The starting design was an 83-residue helical minibinder directed at a phage gp6-like head-tail connector protein.

Target sequence: MTRDDLLTLLQADLNLLMPDETRLAQLNHLLDSAVQFITREGVVLTSPYSVEDGQLIIMYAAYLFRKRATDEGMPRMLRWTLNNRIFGKKAGTENAT

Starting binder sequence: SEEEARRRSLYRLLYNLLRNSNPPGLKRVVAILLRFIRSDEEFEIIIEGLRKVVEEEGEKDPKKKRAVEEAIEEVERERRRRQ

Here is the predicted structure of the unmutated complex.
Amino acid sequence: MTRDDLLTLLQADLNLLMPDETRLAQLNHLLDSAVQFITREGVVLTSPYSVEDGQLIIMYAAYLFRKRATDEGMPRMLRWTLNNRIFGKKAGTENAT
Amino acid sequence: SEEEARRRSLYRLLYNLLRNSNPPGLKRVVAILLRFIRSDEEFEIIIEGLRKVVEEEGEKDPKKKRAVEEAIEEVERERRRRQ
């Protein structure tokens, strides 16, 4: 998945068709923040992303977007996906990508 | 396994996006996902997910139902093209 794929899928997830320049800049910042937060938890991300990593980035970015509208904590599915990526790769077969 | 993780991620992308997206957004999602399908089993995962949306939400949102049915047809057309 390319950065453009992630941006398109994020727009669809948030139901934001034809965003203006300000909204696109916001979505790009959310994608950057998502990558940074995921990397800080110990996940290695490289572009072009796998479907697995792309899904994780989109979920995190959508969480960041929706968090601004609510005071809800991290969704359980997002937390579990992060943990599976961290522990499934590190505790299981090494060098699996 | 890698194949299982990939199938799970395709299902999750479809599930999250189907819950939230409107009809035009769904079309773009499907177009992107079709580029990453590698097996007949992965086609079945996507088609099955789309059919569940028709069953669960079709009465509540006829526009979304129609868009999902059109997406199923497009996915099935691509499946046949590759076989």

The binder sat on the target through two helices. On helix 1, Ser9, Leu10, Arg12 and Leu13 covered target Val51, Glu52 and Gln55, while Leu17 lay against target Leu9, Ala12 and Asp13. Binder Asn20 and the loop residue Asn22 hydrogen-bonded to target Asp13 and Asn15, respectively. Helix 2 followed the target's N-terminal segment, from binder Pro24 on target Leu17 to binder Phe36 on target Met1 and Val51.

All structures and outcomes described here came from computed predictions, not from measurements. Every change was made in the binder.

## Mutant 1: positions 5, 22 and 32

With p.Ala5Pro, p.Asn22Lys and p.Ile32Leu, the design ranked lower than the start. Lys22 still touched target Asn15 but lacked the asparagine's hydrogen bond, while Leu32 met target Asp5, Thr8 and Leu9 as isoleucine had. Pro5 only grazed the target, yet proline may have disturbed helix 1, where Arg12 lost contact with target Gln55. The effects could not be separated, and none of the changes was kept.

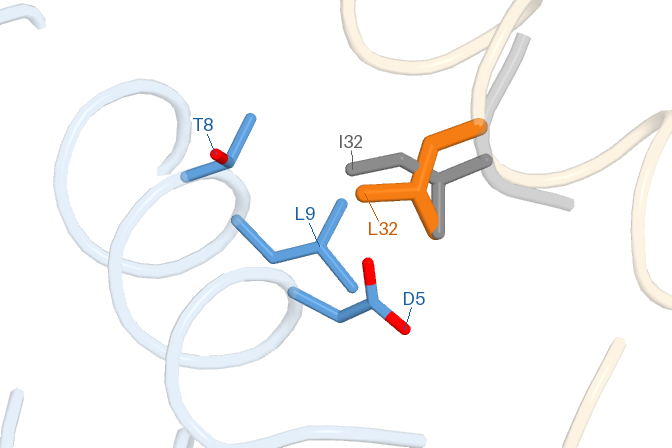
The change p.Ile32Leu beside target Asp5, Thr8 and Leu9, with the old side chain gray, the new one orange and target residues blue. Only one of the repeated predictions is pictured each time, with dashes for its possible hydrogen bonds; the text follows the consensus of the predictions, so the two can differ.

## Mutant 2: positions 8 and 12

The pair p.Arg8Tyr and p.Arg12Lys was predicted to be harmless, ranking level with the start. On helix 1, Arg8 had made no lasting contact, and tyrosine merely brushed target Met77. Lys12 preserved both the positive charge and the contact with target Gln55, which may explain the tolerance. The starting design stayed in place.

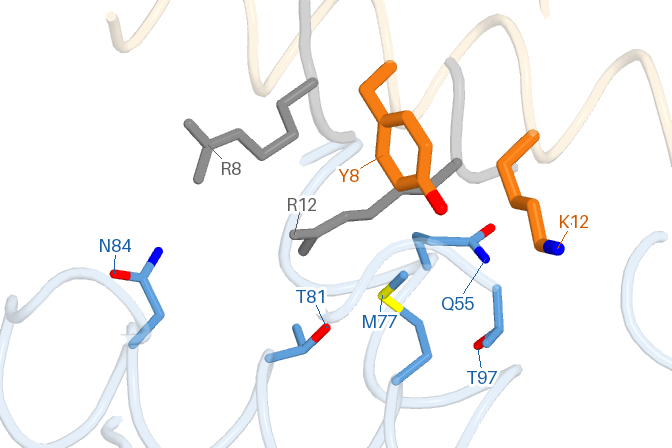
The changes p.Arg12Lys and p.Arg8Tyr, with target Gln55, Met77 and Thr81.

## Mutant 3: positions 28 and 36

Computed binding went up with p.Arg28Gln and p.Phe36Glu, both on helix 2. Gln28 stayed against target Thr8 without arginine's hydrogen bond. Glu36 retained the ring's contacts with target Met1 and Val51 and added a hydrogen bond to the Met1 backbone. That bond may have outweighed placing a negative charge near target Asp5, although neither change was tested alone. This mutant became the best design so far.

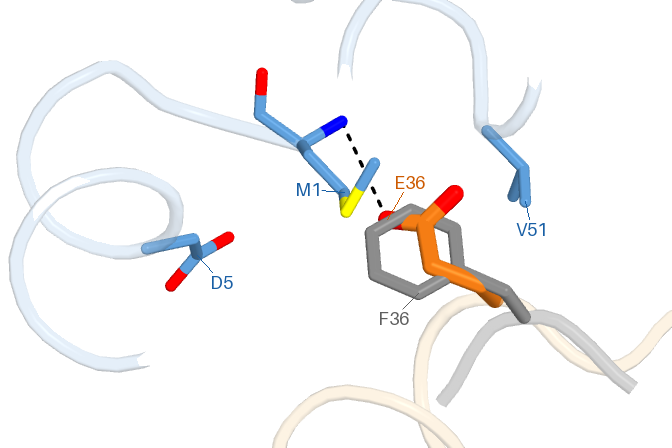
The change p.Phe36Glu among target Met1, Asp5 and Val51.

## Mutant 4: positions 32 and 35

Adding p.Ile32His and p.Arg35Tyr was predicted to be very harmful. Ile32 had rested on target Asp5, Thr8 and Leu9, and Arg35 had formed a salt bridge with that aspartate. The mutant could not be placed reliably on the target, so its contacts were unknown. Losing an aliphatic side chain and a positive charge together plausibly undermined helix 2's hold. Both changes were dropped.

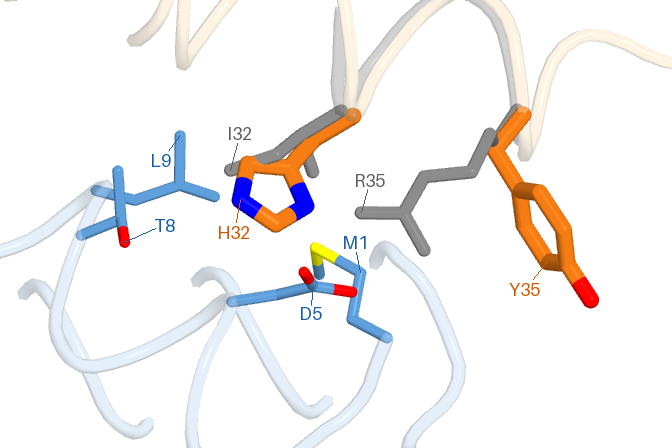
The changes p.Ile32His and p.Arg35Tyr, laid onto the earlier design's pose, with target Met1, Asp5, Thr8 and Leu9.

## Mutant 5: positions 25, 35 and 50

The combination of p.Gly25Asn, p.Arg35Lys and p.Leu50Met ranked higher than mutant 3. Near the start of helix 2, glycine had scarcely reached target Ala12; asparagine rested on it and hydrogen-bonded to the backbone of target Leu16. Lys35 preserved the salt bridge to target Asp5, and position 50, on helix 3, stayed out of the interface. Asn25 therefore seemed the likeliest contributor, though it was not isolated. All three changes were carried forward.

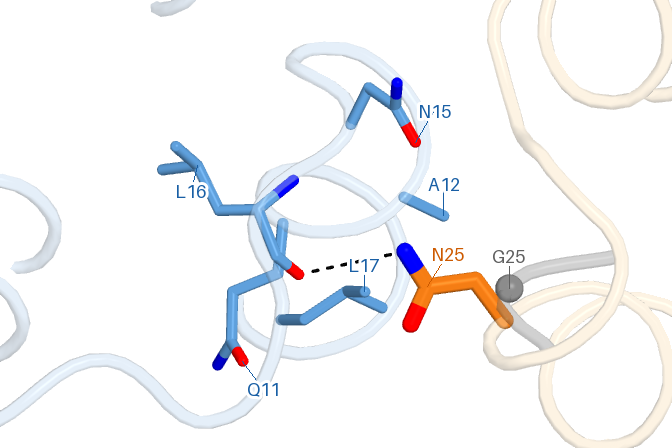
The change p.Gly25Asn, with the old binder laid onto the new pose, near target Ala12, Asn15 and Leu16.

## Mutant 6: positions 10 and 25

A mutant carrying p.Leu10Lys and p.Asn25Arg was predicted to bind far more weakly than mutant 5. Leu10 had covered target Val51, whereas lysine formed a salt bridge with target Glu52. Arg25 hydrogen-bonded to target Gln11 and to the backbone of target Leu16 and Leu17. The binder shifted, however, and its Ser9 lost target Val51, Glu52 and Gln55. The new polar contacts apparently could not make up for unseating helix 1, and neither change was kept.

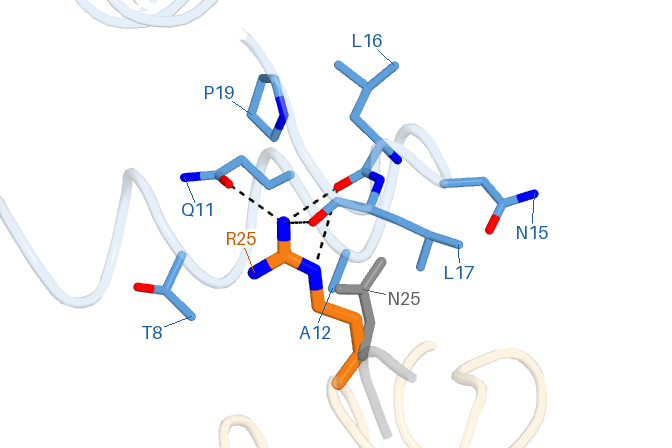
The change p.Asn25Arg with target Gln11, Ala12, Leu16 and Leu17.

## Mutant 7: positions 6 and 9

With p.Arg6Met and p.Ser9Gln, computed binding went down sharply. Arg6 had only skimmed target Val51 and Glu52, but Ser9 had nestled against both and hydrogen-bonded to target Gln55. Glutamine may have been too long for that spot on helix 1, though the mutant gave no dependable bound structure to show it. Mutant 5 remained the best design so far.

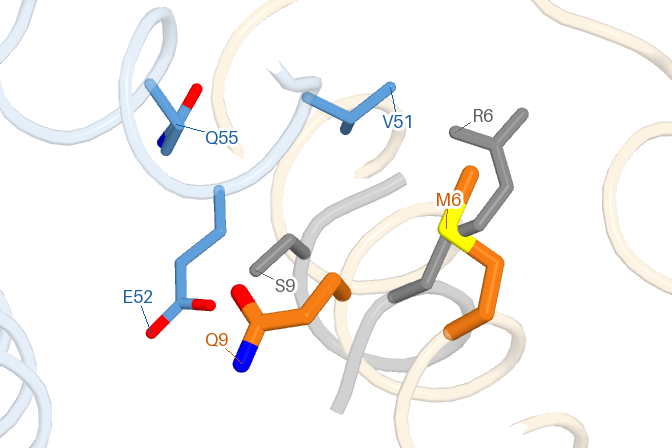
The changes p.Ser9Gln and p.Arg6Met with target Val51, Glu52 and Gln55.

## Mutant 8: positions 9, 16 and 25

Together, p.Ser9His, p.Asn16Phe and p.Asn25Val ranked far lower and were discarded. His9 kept serine's partners, and Phe16 lay on target Asp13 and Met59, where asparagine had made little contact. Val25 still met target Ala12, but its side chain could not hydrogen-bond to the backbone of target Leu16. The contacts did not readily explain so large a drop; crowding at binder position 9 was one possibility.

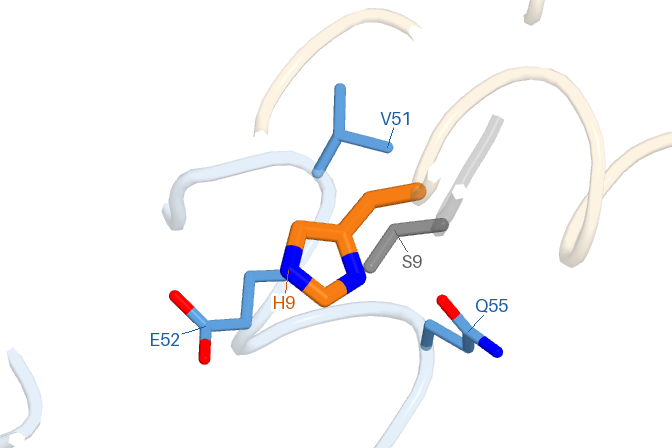
The change p.Ser9His beside target Val51, Glu52 and Gln55.

## Mutant 9: position 8

On its own, p.Arg8His left computed binding essentially unchanged. Neither side chain held a steady contact with the target, although neighboring binder Arg12 lost touch with target Trp80. As in mutant 2, position 8 appeared to matter little. The change was not adopted.

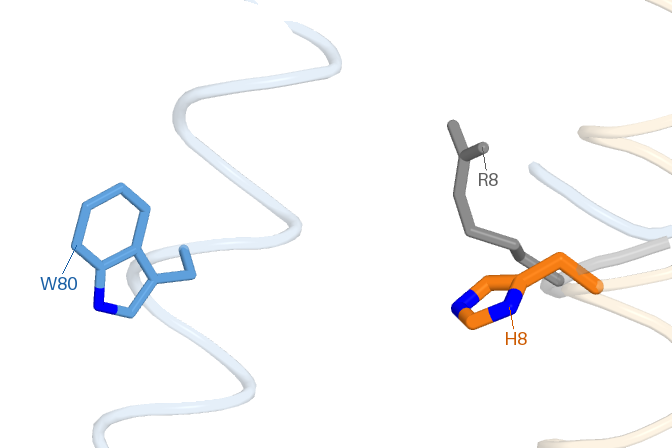
The change p.Arg8His with target Trp80.

## Mutant 10: positions 1, 9 and 10

The set p.Ser1Pro, p.Ser9Thr and p.Leu10Ile was predicted to be harmful. Position 1 lay outside the interface, and Ile10 kept leucine's contact with target Val51. Thr9 touched target Val51, Glu52 and Gln55 but lost the hydrogen bond to Gln55. Threonine and isoleucine both branch close to the backbone, which may have suited this stretch of helix poorly. Mutant 5 was retained.

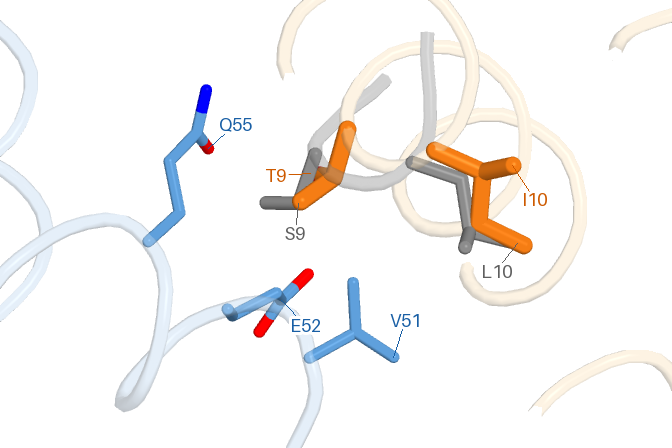
The changes p.Ser9Thr and p.Leu10Ile near target Val51, Glu52 and Gln55.

## Mutant 11: positions 6, 24 and 25

Computed binding went down with p.Arg6Glu, p.Pro24His and p.Asn25Leu. Glu6 gained hydrogen bonds to the backbone of target Val51 and Glu52, and His24 took proline's place on target Leu17. Leu25 met target Ala12 and Leu17 but gave up the bond to the target Leu16 backbone. Elsewhere, binder Arg12 lost target Met77 and Trp80, and binder Asn20 no longer packed against target Asp13. These losses may have outweighed the gains, and the changes were dropped.

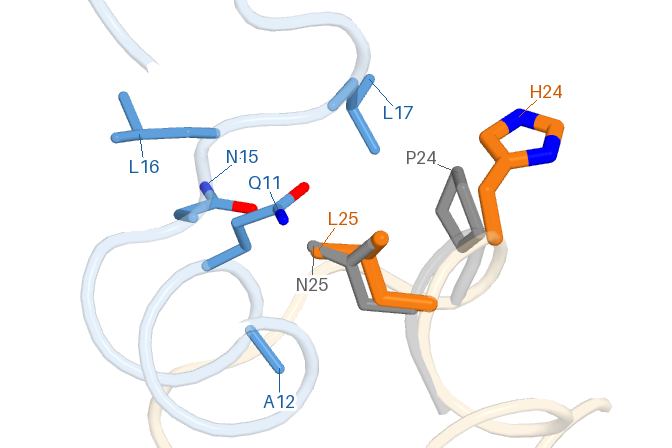
The changes p.Asn25Leu and p.Pro24His with target Ala12, Leu16 and Leu17.

## Mutant 12: positions 14 and 25

With p.Leu14Ala and p.Asn25His, the design was predicted to bind more tightly than mutant 5. His25 kept the bond to the target Leu16 backbone and spread its contacts from target Ala12 to the Asn15, Leu16 and Leu17 loop. A flat, polar ring can offer both packing and hydrogen bonding. Position 14 had no stable target contact, but the smaller alanine might have helped helix 1 settle, since binder Arg12 gained a hydrogen bond to target Thr81. Both changes were carried forward.

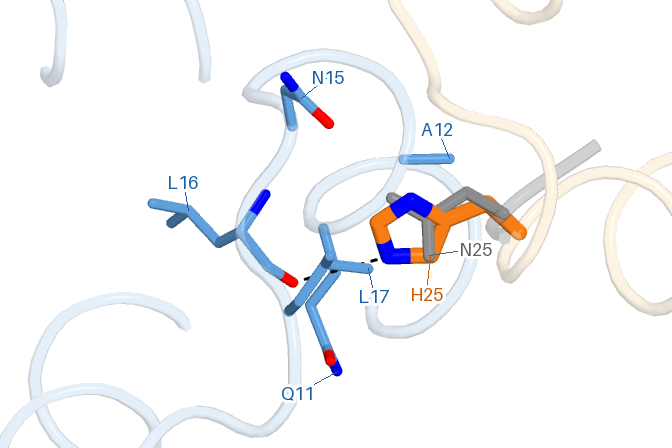
The change p.Asn25His among target Ala12, Asn15, Leu16 and Leu17.

## Mutant 13: position 32

Tried alone, p.Ile32Leu was predicted to be harmless, with no clear gain over mutant 12. Leucine covered target Asp5, Thr8 and Leu9 just as its isomer had. This suggested that the drop in mutant 1 came from the other changes there, although the background differed. Isoleucine stayed.

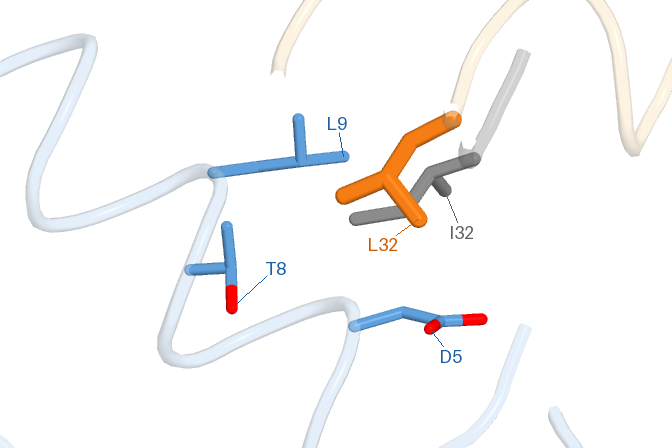
The change p.Ile32Leu with target Asp5, Thr8 and Leu9.

## Mutant 14: positions 5, 20 and 29

The mutant combining p.Ala5Lys, p.Asn20Thr and p.Val29Ile ranked lower than the best design so far. Lys5 remained at the fringe near target Glu52, and Ile29 reached target Ala12 as well as Leu9. Thr20 lost asparagine's packing and hydrogen bond with target Asp13, bonding instead through its backbone to target Asn15. Letting go of that aspartate was a plausible cause, though not isolated. None of the changes was kept.

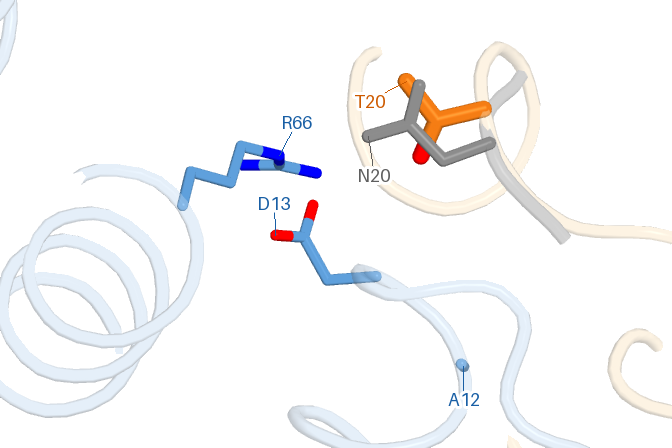
The change p.Asn20Thr with target Ala12, Asp13 and Arg66.

## Mutant 15: position 36

The single change p.Glu36Tyr was predicted to be helpful. Glutamate had placed a like charge beside target Asp5; tyrosine lay against that residue and hydrogen-bonded to it. It also kept contact with target Met1 and Val51, and bonded to the target backbone at Thr2 instead of Met1. Replacing repulsion with a hydrogen bond probably explained the gain, which came even though binder His25 lost its bond to target Leu16. This became the best design so far.

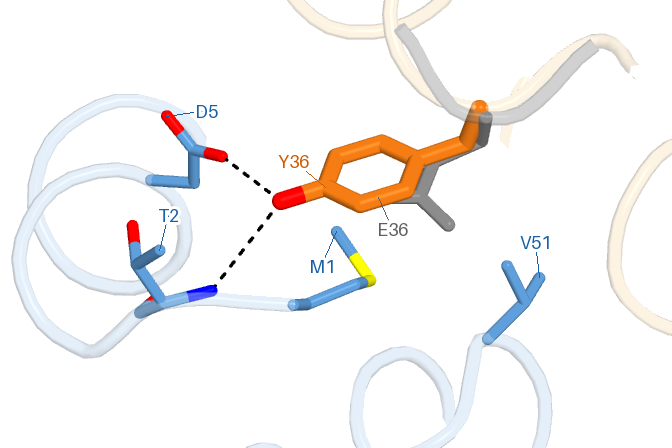
The change p.Glu36Tyr among target Met1, Thr2, Asp5 and Val51.

## Mutant 16: position 20

After p.Asn20Trp, the design was predicted to bind more weakly than mutant 15. Asn20, at the end of helix 1, had hydrogen-bonded to target Asp13 and, through its backbone, to target Asn15. The bulky tryptophan lost both bonds and only brushed Asn15. Binder Asn22 and His25 regained hydrogen bonds to the target loop, apparently too little to compensate. Asparagine was retained.

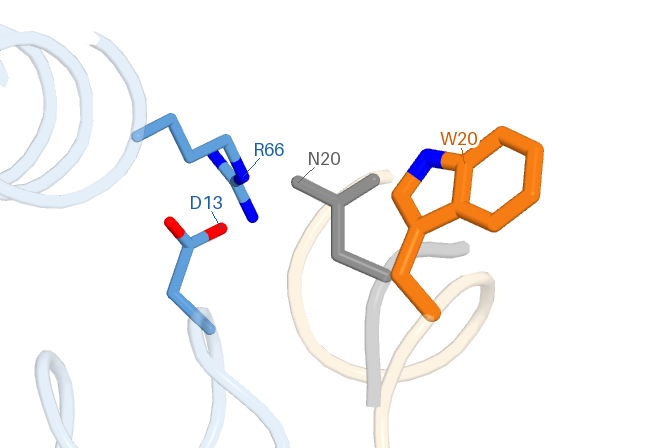
The change p.Asn20Trp with target Asp13 and Arg66.

## The resulting design and the target's preferences

Mutant 15 was the best overall and ranked far higher than the start. It differed from the starting design by p.Leu14Ala, p.Gly25His, p.Arg28Gln, p.Arg35Lys, p.Phe36Tyr and p.Leu50Met, and its interface was predicted with confidence.

Final binder sequence: SEEEARRRSLYRLAYNLLRNSNPPHLKQVVAILLKYIRSDEEFEIIIEGMRKVVEEEGEKDPKKKRAVEEAIEEVERERRRRQ

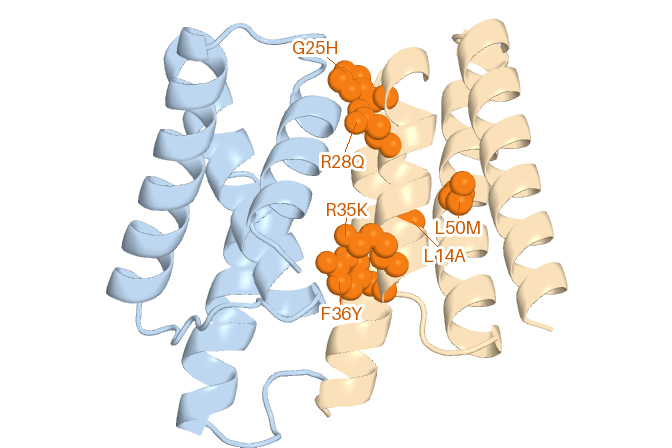
The whole final complex, with the target pale blue, the binder pale orange and side chains that differ from the start as orange spheres.

On binder helix 1, the predictions favored a small hydrogen-bonding serine at 9 and a hydrophobic leucine at 10, facing the patch formed by target Val51, Glu52 and Gln55. They also favored a compact, polar asparagine at 20 for target Asp13. Binder Leu13 and Leu17, never varied, supplied nonpolar packing, and position 12 accepted arginine or lysine.

On helix 2, they favored histidine at 25 against target Ala12 and the following loop, an aliphatic side chain at 32 over target Thr8 and Leu9, and a positive charge at 35 for target Asp5. At 36 they preferred tyrosine, which covered target Met1 and Val51 while hydrogen-bonding to Asp5.

The predictions argued against larger side chains at binder position 9, lysine at 10, residues at 20 that abandoned target Asp13, and removing the aliphatic packing at 32 together with the charge at 35. Most of these lessons were inferred from combined changes; the preferences for Asn20 and Tyr36 had the most direct support.